# A nanobody for tubulin-specific chaperone A

The target was tubulin-specific chaperone A, from Agaricomycetes incertae sedis.

Target sequence: MSDVTKEKRQLKIKTGAVTRLWKEVGLYSKEQEEHEAKVEKMLAEGGAEEWNIKNGRKMADESKRMVADTQTRLTSAVAELRDLVVYARSHPDDFQDSEELHAAEAALNESNI

Starting nanobody, numbered sequentially rather than by an antibody scheme: QVKLQQSGGGLVQPGGSLRLSCAASESISSIDLMGWYRQAPGNQRELVATIIGRRSTYYADSVKGRFTISRDNAKNTVYLQMNNLEPGDTAVYYCNLLRGRGETGVYDYWGQGTQVTVSS

Folding the sequences together gives this model.
């Protein structure tokens, strides 16, 4: 098994990670907004039980943690994928027309490299 | 191309305060992921604070209660107010913006870095 086969596999894996993490961060951000809105509504209407308000704030805080965690993972995944793309571009004989490199470049939008 | 221009930072005594600024060359949307990271010599870069939209913020445990992230959309600027600074806060601080393009693309922008040194 050649070294470039291993790098092509890593390009594919890390491209998928970037794409998935971006989608996840969007989902968690929407979830966070929804939980925060529910808490705001309970406070504005009054009469909500203290337990319900505490539970709502707990859910909102968990969503904030998930957004931050996912954001951190995404910055790392982007950095790793960018390093692989730079490596692959420095070896055009091995990678010039590879589908894995093409997909990775699309995920990073080449203008950022 | 978004450029992130950082300012602030410097040398401060323990217990002091600093305010870091990160000005974007374009408007920052409510779905852009903005954050501050820091890296001390010999360590991995770590998350300090993030902000989504106007008020949805998260802080690392090590800075919670001492640091505040905020944004001013009119100036396309994100701030990190750092109070009660400790020697352990000494690091290069980086502003980060992640912006989606389409379904699968991600733009990743970083500021140039700002040194913060906390020492007697």

Every structure and every effect on binding here was computed, not measured.

## CDR3 and the end of the target chain

The first candidate carried G105H and Y107S in the binder's CDR3. G105 had only grazed the target's W22, A106 and A107, while Y107 rested on target N109. The predicted call: better, and this became the working design. H105 lay against target A106 and hydrogen-bonded to its backbone, S107 bonded to the backbone of target L108, and the G102 backbone gained a bond to target W22. Together these probably secured the loop.

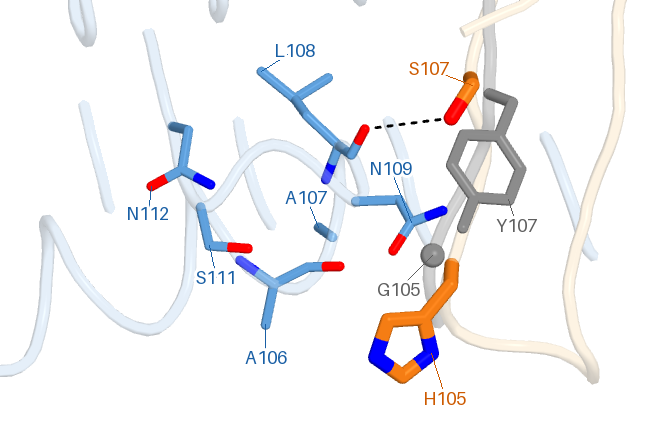
G105H and Y107S near target A106 to N109, with old side chains gray, new ones orange and target residues blue. Throughout, dashed lines are the polar contacts of just the one model drawn; the discussion ignores those that don't recur across predictions.

## CDR2 and the helix around target A68

Next came Y58S, at a tyrosine that had lain across the target's K64, R65 and A68. Predicted binding was greatly weakened relative to the working design. The serine just brushed target T72, and the whole binder shifted, gaining some packing but losing framework contacts with target T72 and T75. The broad ring had probably helped set the docking position.

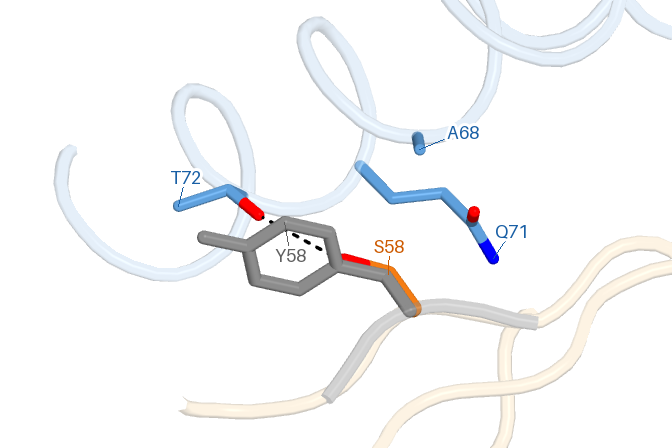
Y58S near target A68, Q71 and T72, with the old binder laid onto the new pose.

## CDR3 and CDR1 around target W22

G100Y and R101S replaced residues in light contact with target W22 and N109, respectively. When these went into the binder, its expected affinity fell sharply. No reliable bound arrangement emerged. A bulky ring may not have fitted where glycine sat, although the mutations were not tested separately.

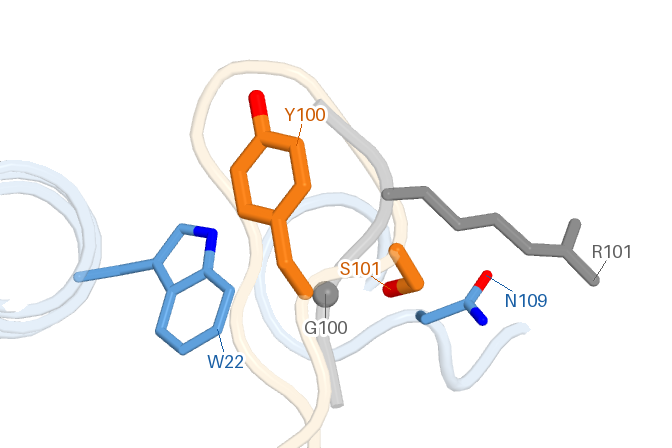
G100Y and R101S, laid onto the earlier pose, beside target W22 and N109.

Now consider H105G with V106P. H105 had held target A106, while V106 nestled against target W22 and L74 and bonded backbone to backbone with target A107. The modelled consequence for complex formation was a large loss, with no convincing placement for the binder. Proline lacks a backbone NH and restricts loop shape, so it plausibly disrupted that pairing; removing the histidine may have added to the cost.

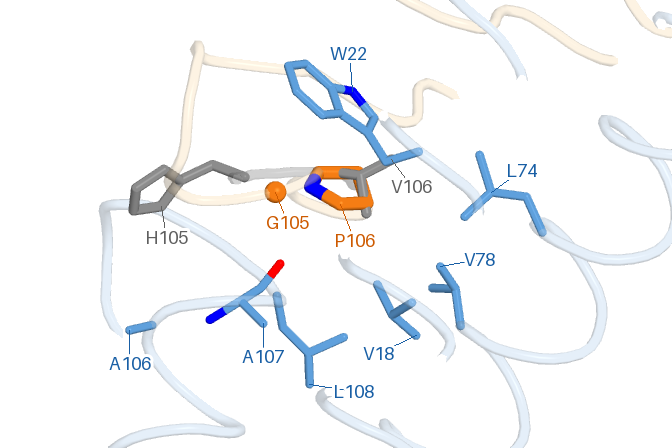
V106P and H105G among target residues including W22, L74, A106 and A107.

G35D and L98N changed a CDR1 glycine that skimmed target Q71 and a CDR3 leucine seated on target Q71, L74 and T75. Assessed by computation, this candidate fell far short of the working design. It could not be docked with confidence, perhaps because polar groups were costly to bury where the leucine had fitted.

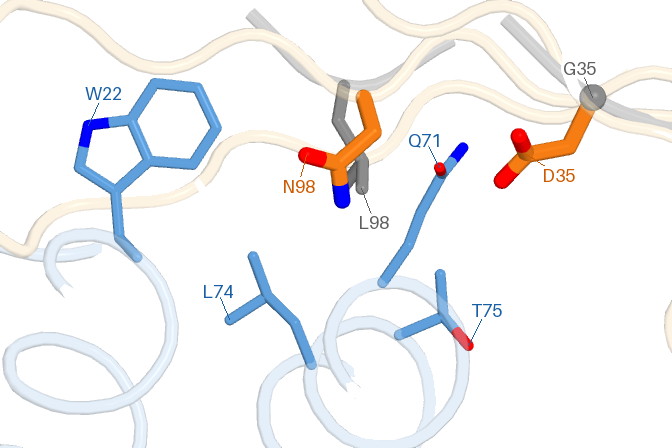
L98N and G35D, laid onto the earlier pose, near target W22, Q71, L74 and T75.

D32N altered a CDR1 aspartate that had no consistent contact with the target. The computed call was better, and the mutation was kept. N32 settled against target W22. Elsewhere, binder T50 gained a hydrogen bond to target Q71 and I52 reached target K64, though some packing on target T72 and T75 disappeared. Since the two side chains are nearly the same size, removing the charge probably made it easier to sit beside the tryptophan ring.

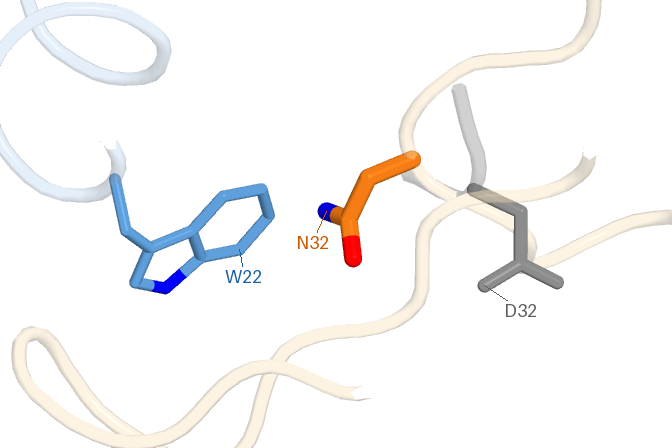
D32N beside target W22.

The following candidate combined R55D in CDR2 with L98I. R55 had formed a salt bridge with target E40, and L98 leaned on target Q71 and L74. Predicted binding improved, and both mutations joined the working design. I98 now met target W22 and L74, while D55 had no lasting partner, and binder H105 and S107 each lost a hydrogen bond. A better hydrophobic fit may have outweighed those losses, but neither mutation could be credited alone.

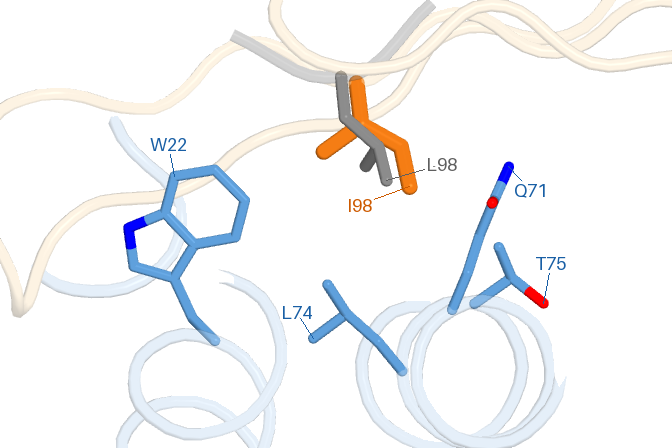
L98I among target W22, Q71, L74 and T75.

G100S added a small side chain to the glycine at the edge of target W22. With serine in place, expected affinity dropped steeply. Notice that S100 both packed against W22 and hydrogen-bonded to it. However, binder G102 lost its own bond to that tryptophan, and V106 came away from target L74. The new contacts apparently came at the expense of a loop shape that glycine allowed.

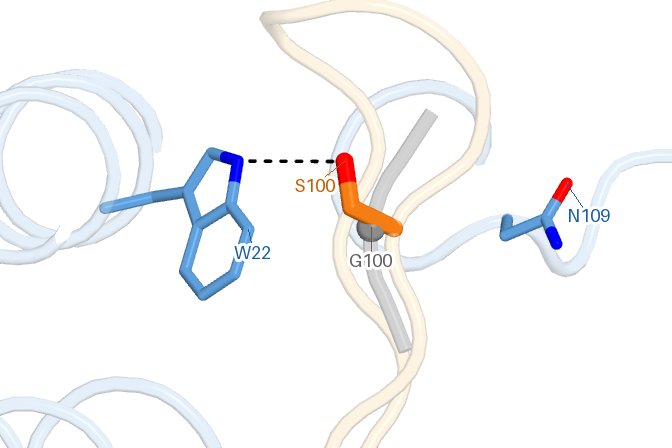
G100S beside target W22 and N109.

## CDR1 and CDR2 near target V25 and V67

L33H and I52V came together. L33 had rested on target V25 and Q71, and I52 on target K64 and V67. For complex formation, the prediction was a loss. H33 touched target W22 and V25 and bonded to target S29, but the shorter V52 made only glancing contacts. Binder N32 also left W22, and T50 lost its bond to Q71. The new interactions seemingly could not repay those losses.

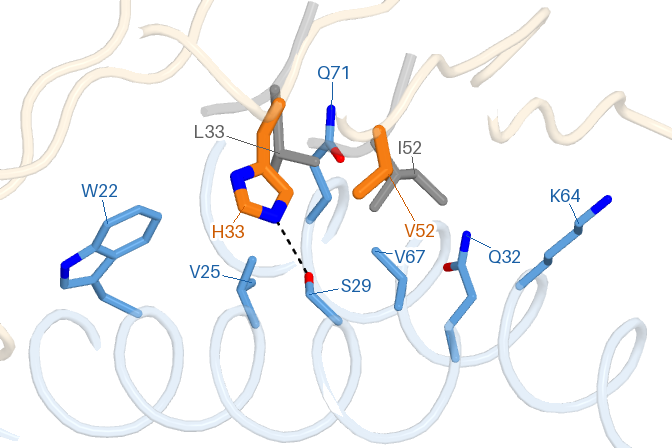
L33H and I52V with target residues including W22, V25, S29, V67 and Q71.

## Along CDR3 and its neighbouring loops

Back in CDR3, R101K and H105V replaced an arginine that grazed target N109 and a histidine lying on target A106 and N109. On assessment, the binder was predicted to underperform the working design. K101 found no steady partner, V105 kept only N109, and binder V106 lost target L74. The histidine may have helped position its neighbour, though the lysine could also have mattered.

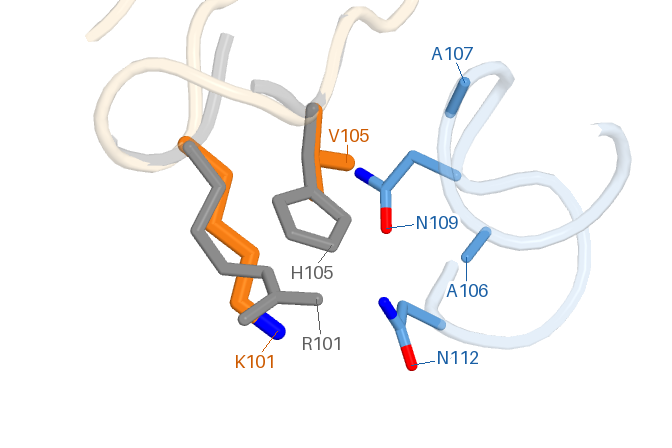
H105V and R101K near target A106, A107, N109 and N112.

V106T stood alone, at the valine that contacted target W22 and L74 and paired with the backbone of target A107. The predicted call: far worse, with no trustworthy complex. Threonine has almost the shape of valine, with a hydroxyl in place of one methyl. That suggested this spot needed a fully nonpolar side chain.

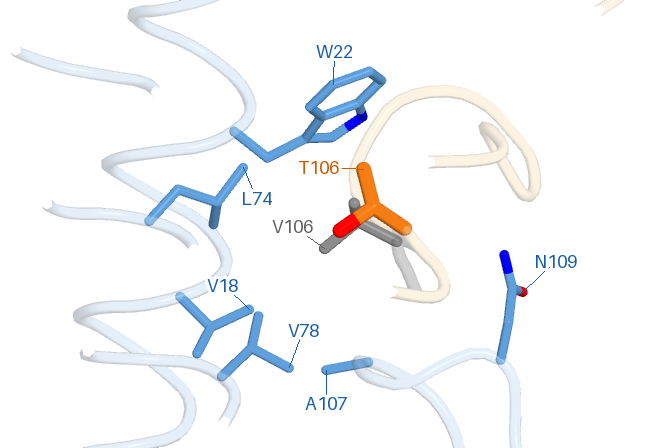
V106T, laid onto the earlier pose, among target residues including V18, W22, L74 and A107.

I52Q and G100L changed the isoleucine against target K64 and V67 and the glycine skirting target W22. Computed binding was much weaker than for the working design, and the binder's position was uncertain. A need for glycine at 100 would fit the earlier candidates, but glutamine may also have spoiled the hydrophobic contact with V67.

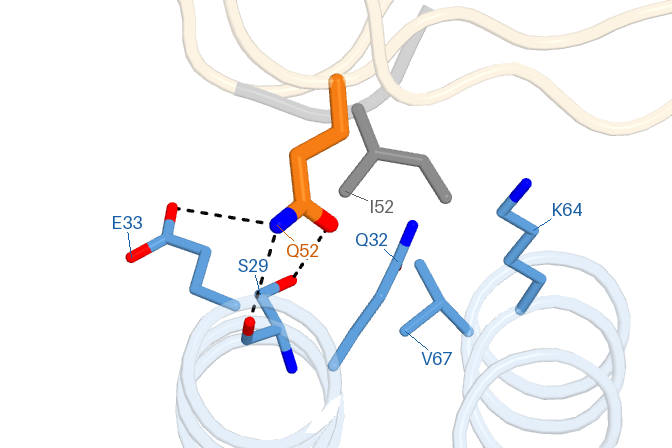
I52Q near target S29, Q32, E33, K64 and V67.

G35T revisited the CDR1 glycine in faint contact with target Q71. When threonine went in, predicted affinity fell a long way. T35 still hardly reached Q71, while binder N32 lost target W22 and V106 lost target L74. As with aspartate, a side chain here may have crowded the surrounding binder residues.

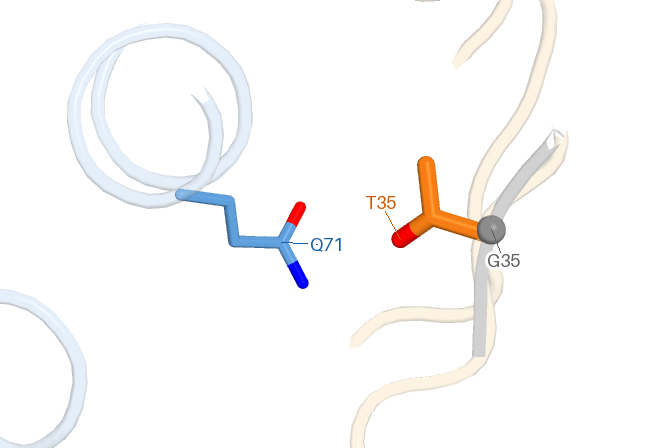
G35T beside target Q71.

D108T removed a CDR3 aspartate that sat on target V78 and formed a salt bridge with target R82. The modelled consequence for the complex was essentially no difference, and the working design stayed as it was. T108 retained V78 and made backbone hydrogen bonds with target S111 and N112. Either these compensated, or the salt bridge had contributed little.

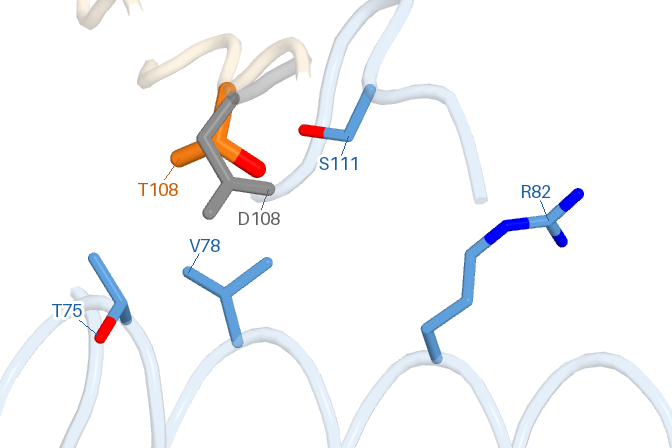
D108T with target T75, V78, R82 and S111.

Then came E103Q with V106D. E103 had brushed target T19, W22 and K23, and V106 had engaged target W22, L74 and A107. Assessed in the model, the binder badly underperformed the working design and found no dependable pose. Given the threonine result, a charge at hydrophobic position 106 was the likelier cause, though E103Q was never isolated.

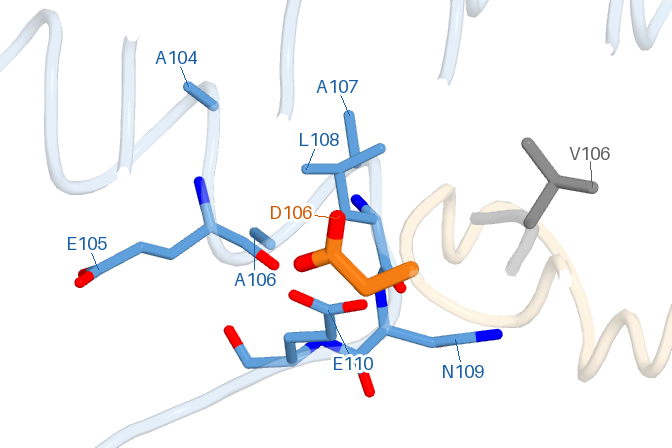
V106D, laid onto the earlier pose, alongside target A104 to E110.

## The target helix from Q71 to R82

N32G and T50A trimmed the asparagine resting on target W22 and the threonine hydrogen-bonded to target Q71. The computed call was far worse. G32 made no regular contact and A50 scarcely reached Q71. Fresh packing appeared against target V18, Q32 and T75, but apparently could not replace what the two side chains had supplied.

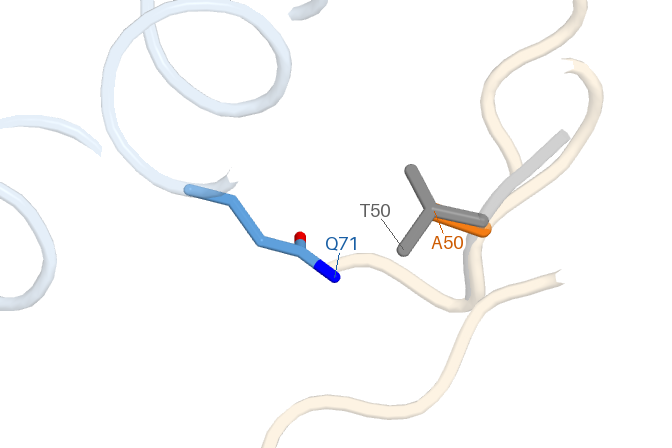
T50A beside target Q71.

G102D and D108E changed the glycine whose backbone bonded to target W22 and the aspartate that met target V78 and R82. Predicted binding was about unchanged, and neither mutation was adopted. D102 preserved the backbone bond, probably explaining why a side chain was tolerated there. E108 lay on target T75 and V78 without the salt bridge, again suggesting that the bridge was replaceable.

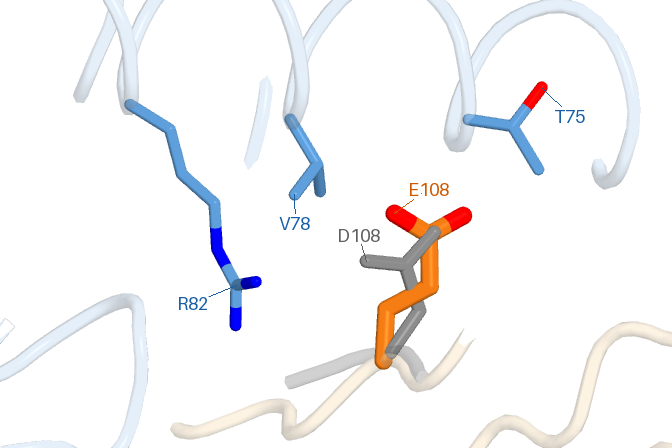
D108E with target T75, V78 and R82.

## The interface as a whole

The best design carried D32N, R55D, L98I, G105H and Y107S. It was predicted to bind far better than the starting nanobody, with a confidently modelled interface.

Final sequence: QVKLQQSGGGLVQPGGSLRLSCAASESISSINLMGWYRQAPGNQRELVATIIGRDSTYYADSVKGRFTISRDNAKNTVYLQMNNLEPGDTAVYYCNLIRGRGETHVSDYWGQGTQVTVSS

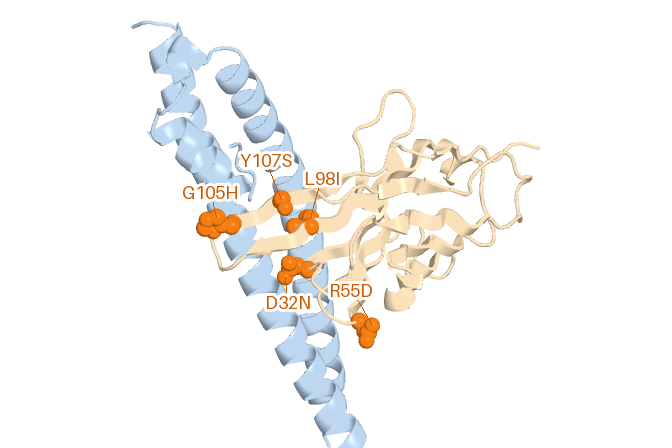
The final complex, with the target pale blue, the binder pale orange and side chains that differ from the start as orange spheres.

So what did this target want? Above all, the predictions favored uncharged, largely nonpolar packing around its W22 and L74. The binder supplied that with valine at 106, a branched hydrophobic residue at 98 and a neutral amide at 32. Backbone hydrogen bonds, from binder G102 to target W22 and from V106 to target A107, completed the patch, with H105 packed alongside.

Along the target helix from K64 to Q71, the predictions favored a broad aromatic ring at binder position 58. On the less direct evidence of paired mutations, they also favored aliphatic side chains at 33 and 52 and a hydrogen-bonding threonine at 50. Binder positions 102 and 108 tolerated the changes tried.

The things to avoid, by these predictions, were polarity or proline at binder position 106, a small residue at 58, and side chains in place of G35 or G100. Those two glycines hardly touched the target, yet every candidate that replaced either was predicted to bind far worse.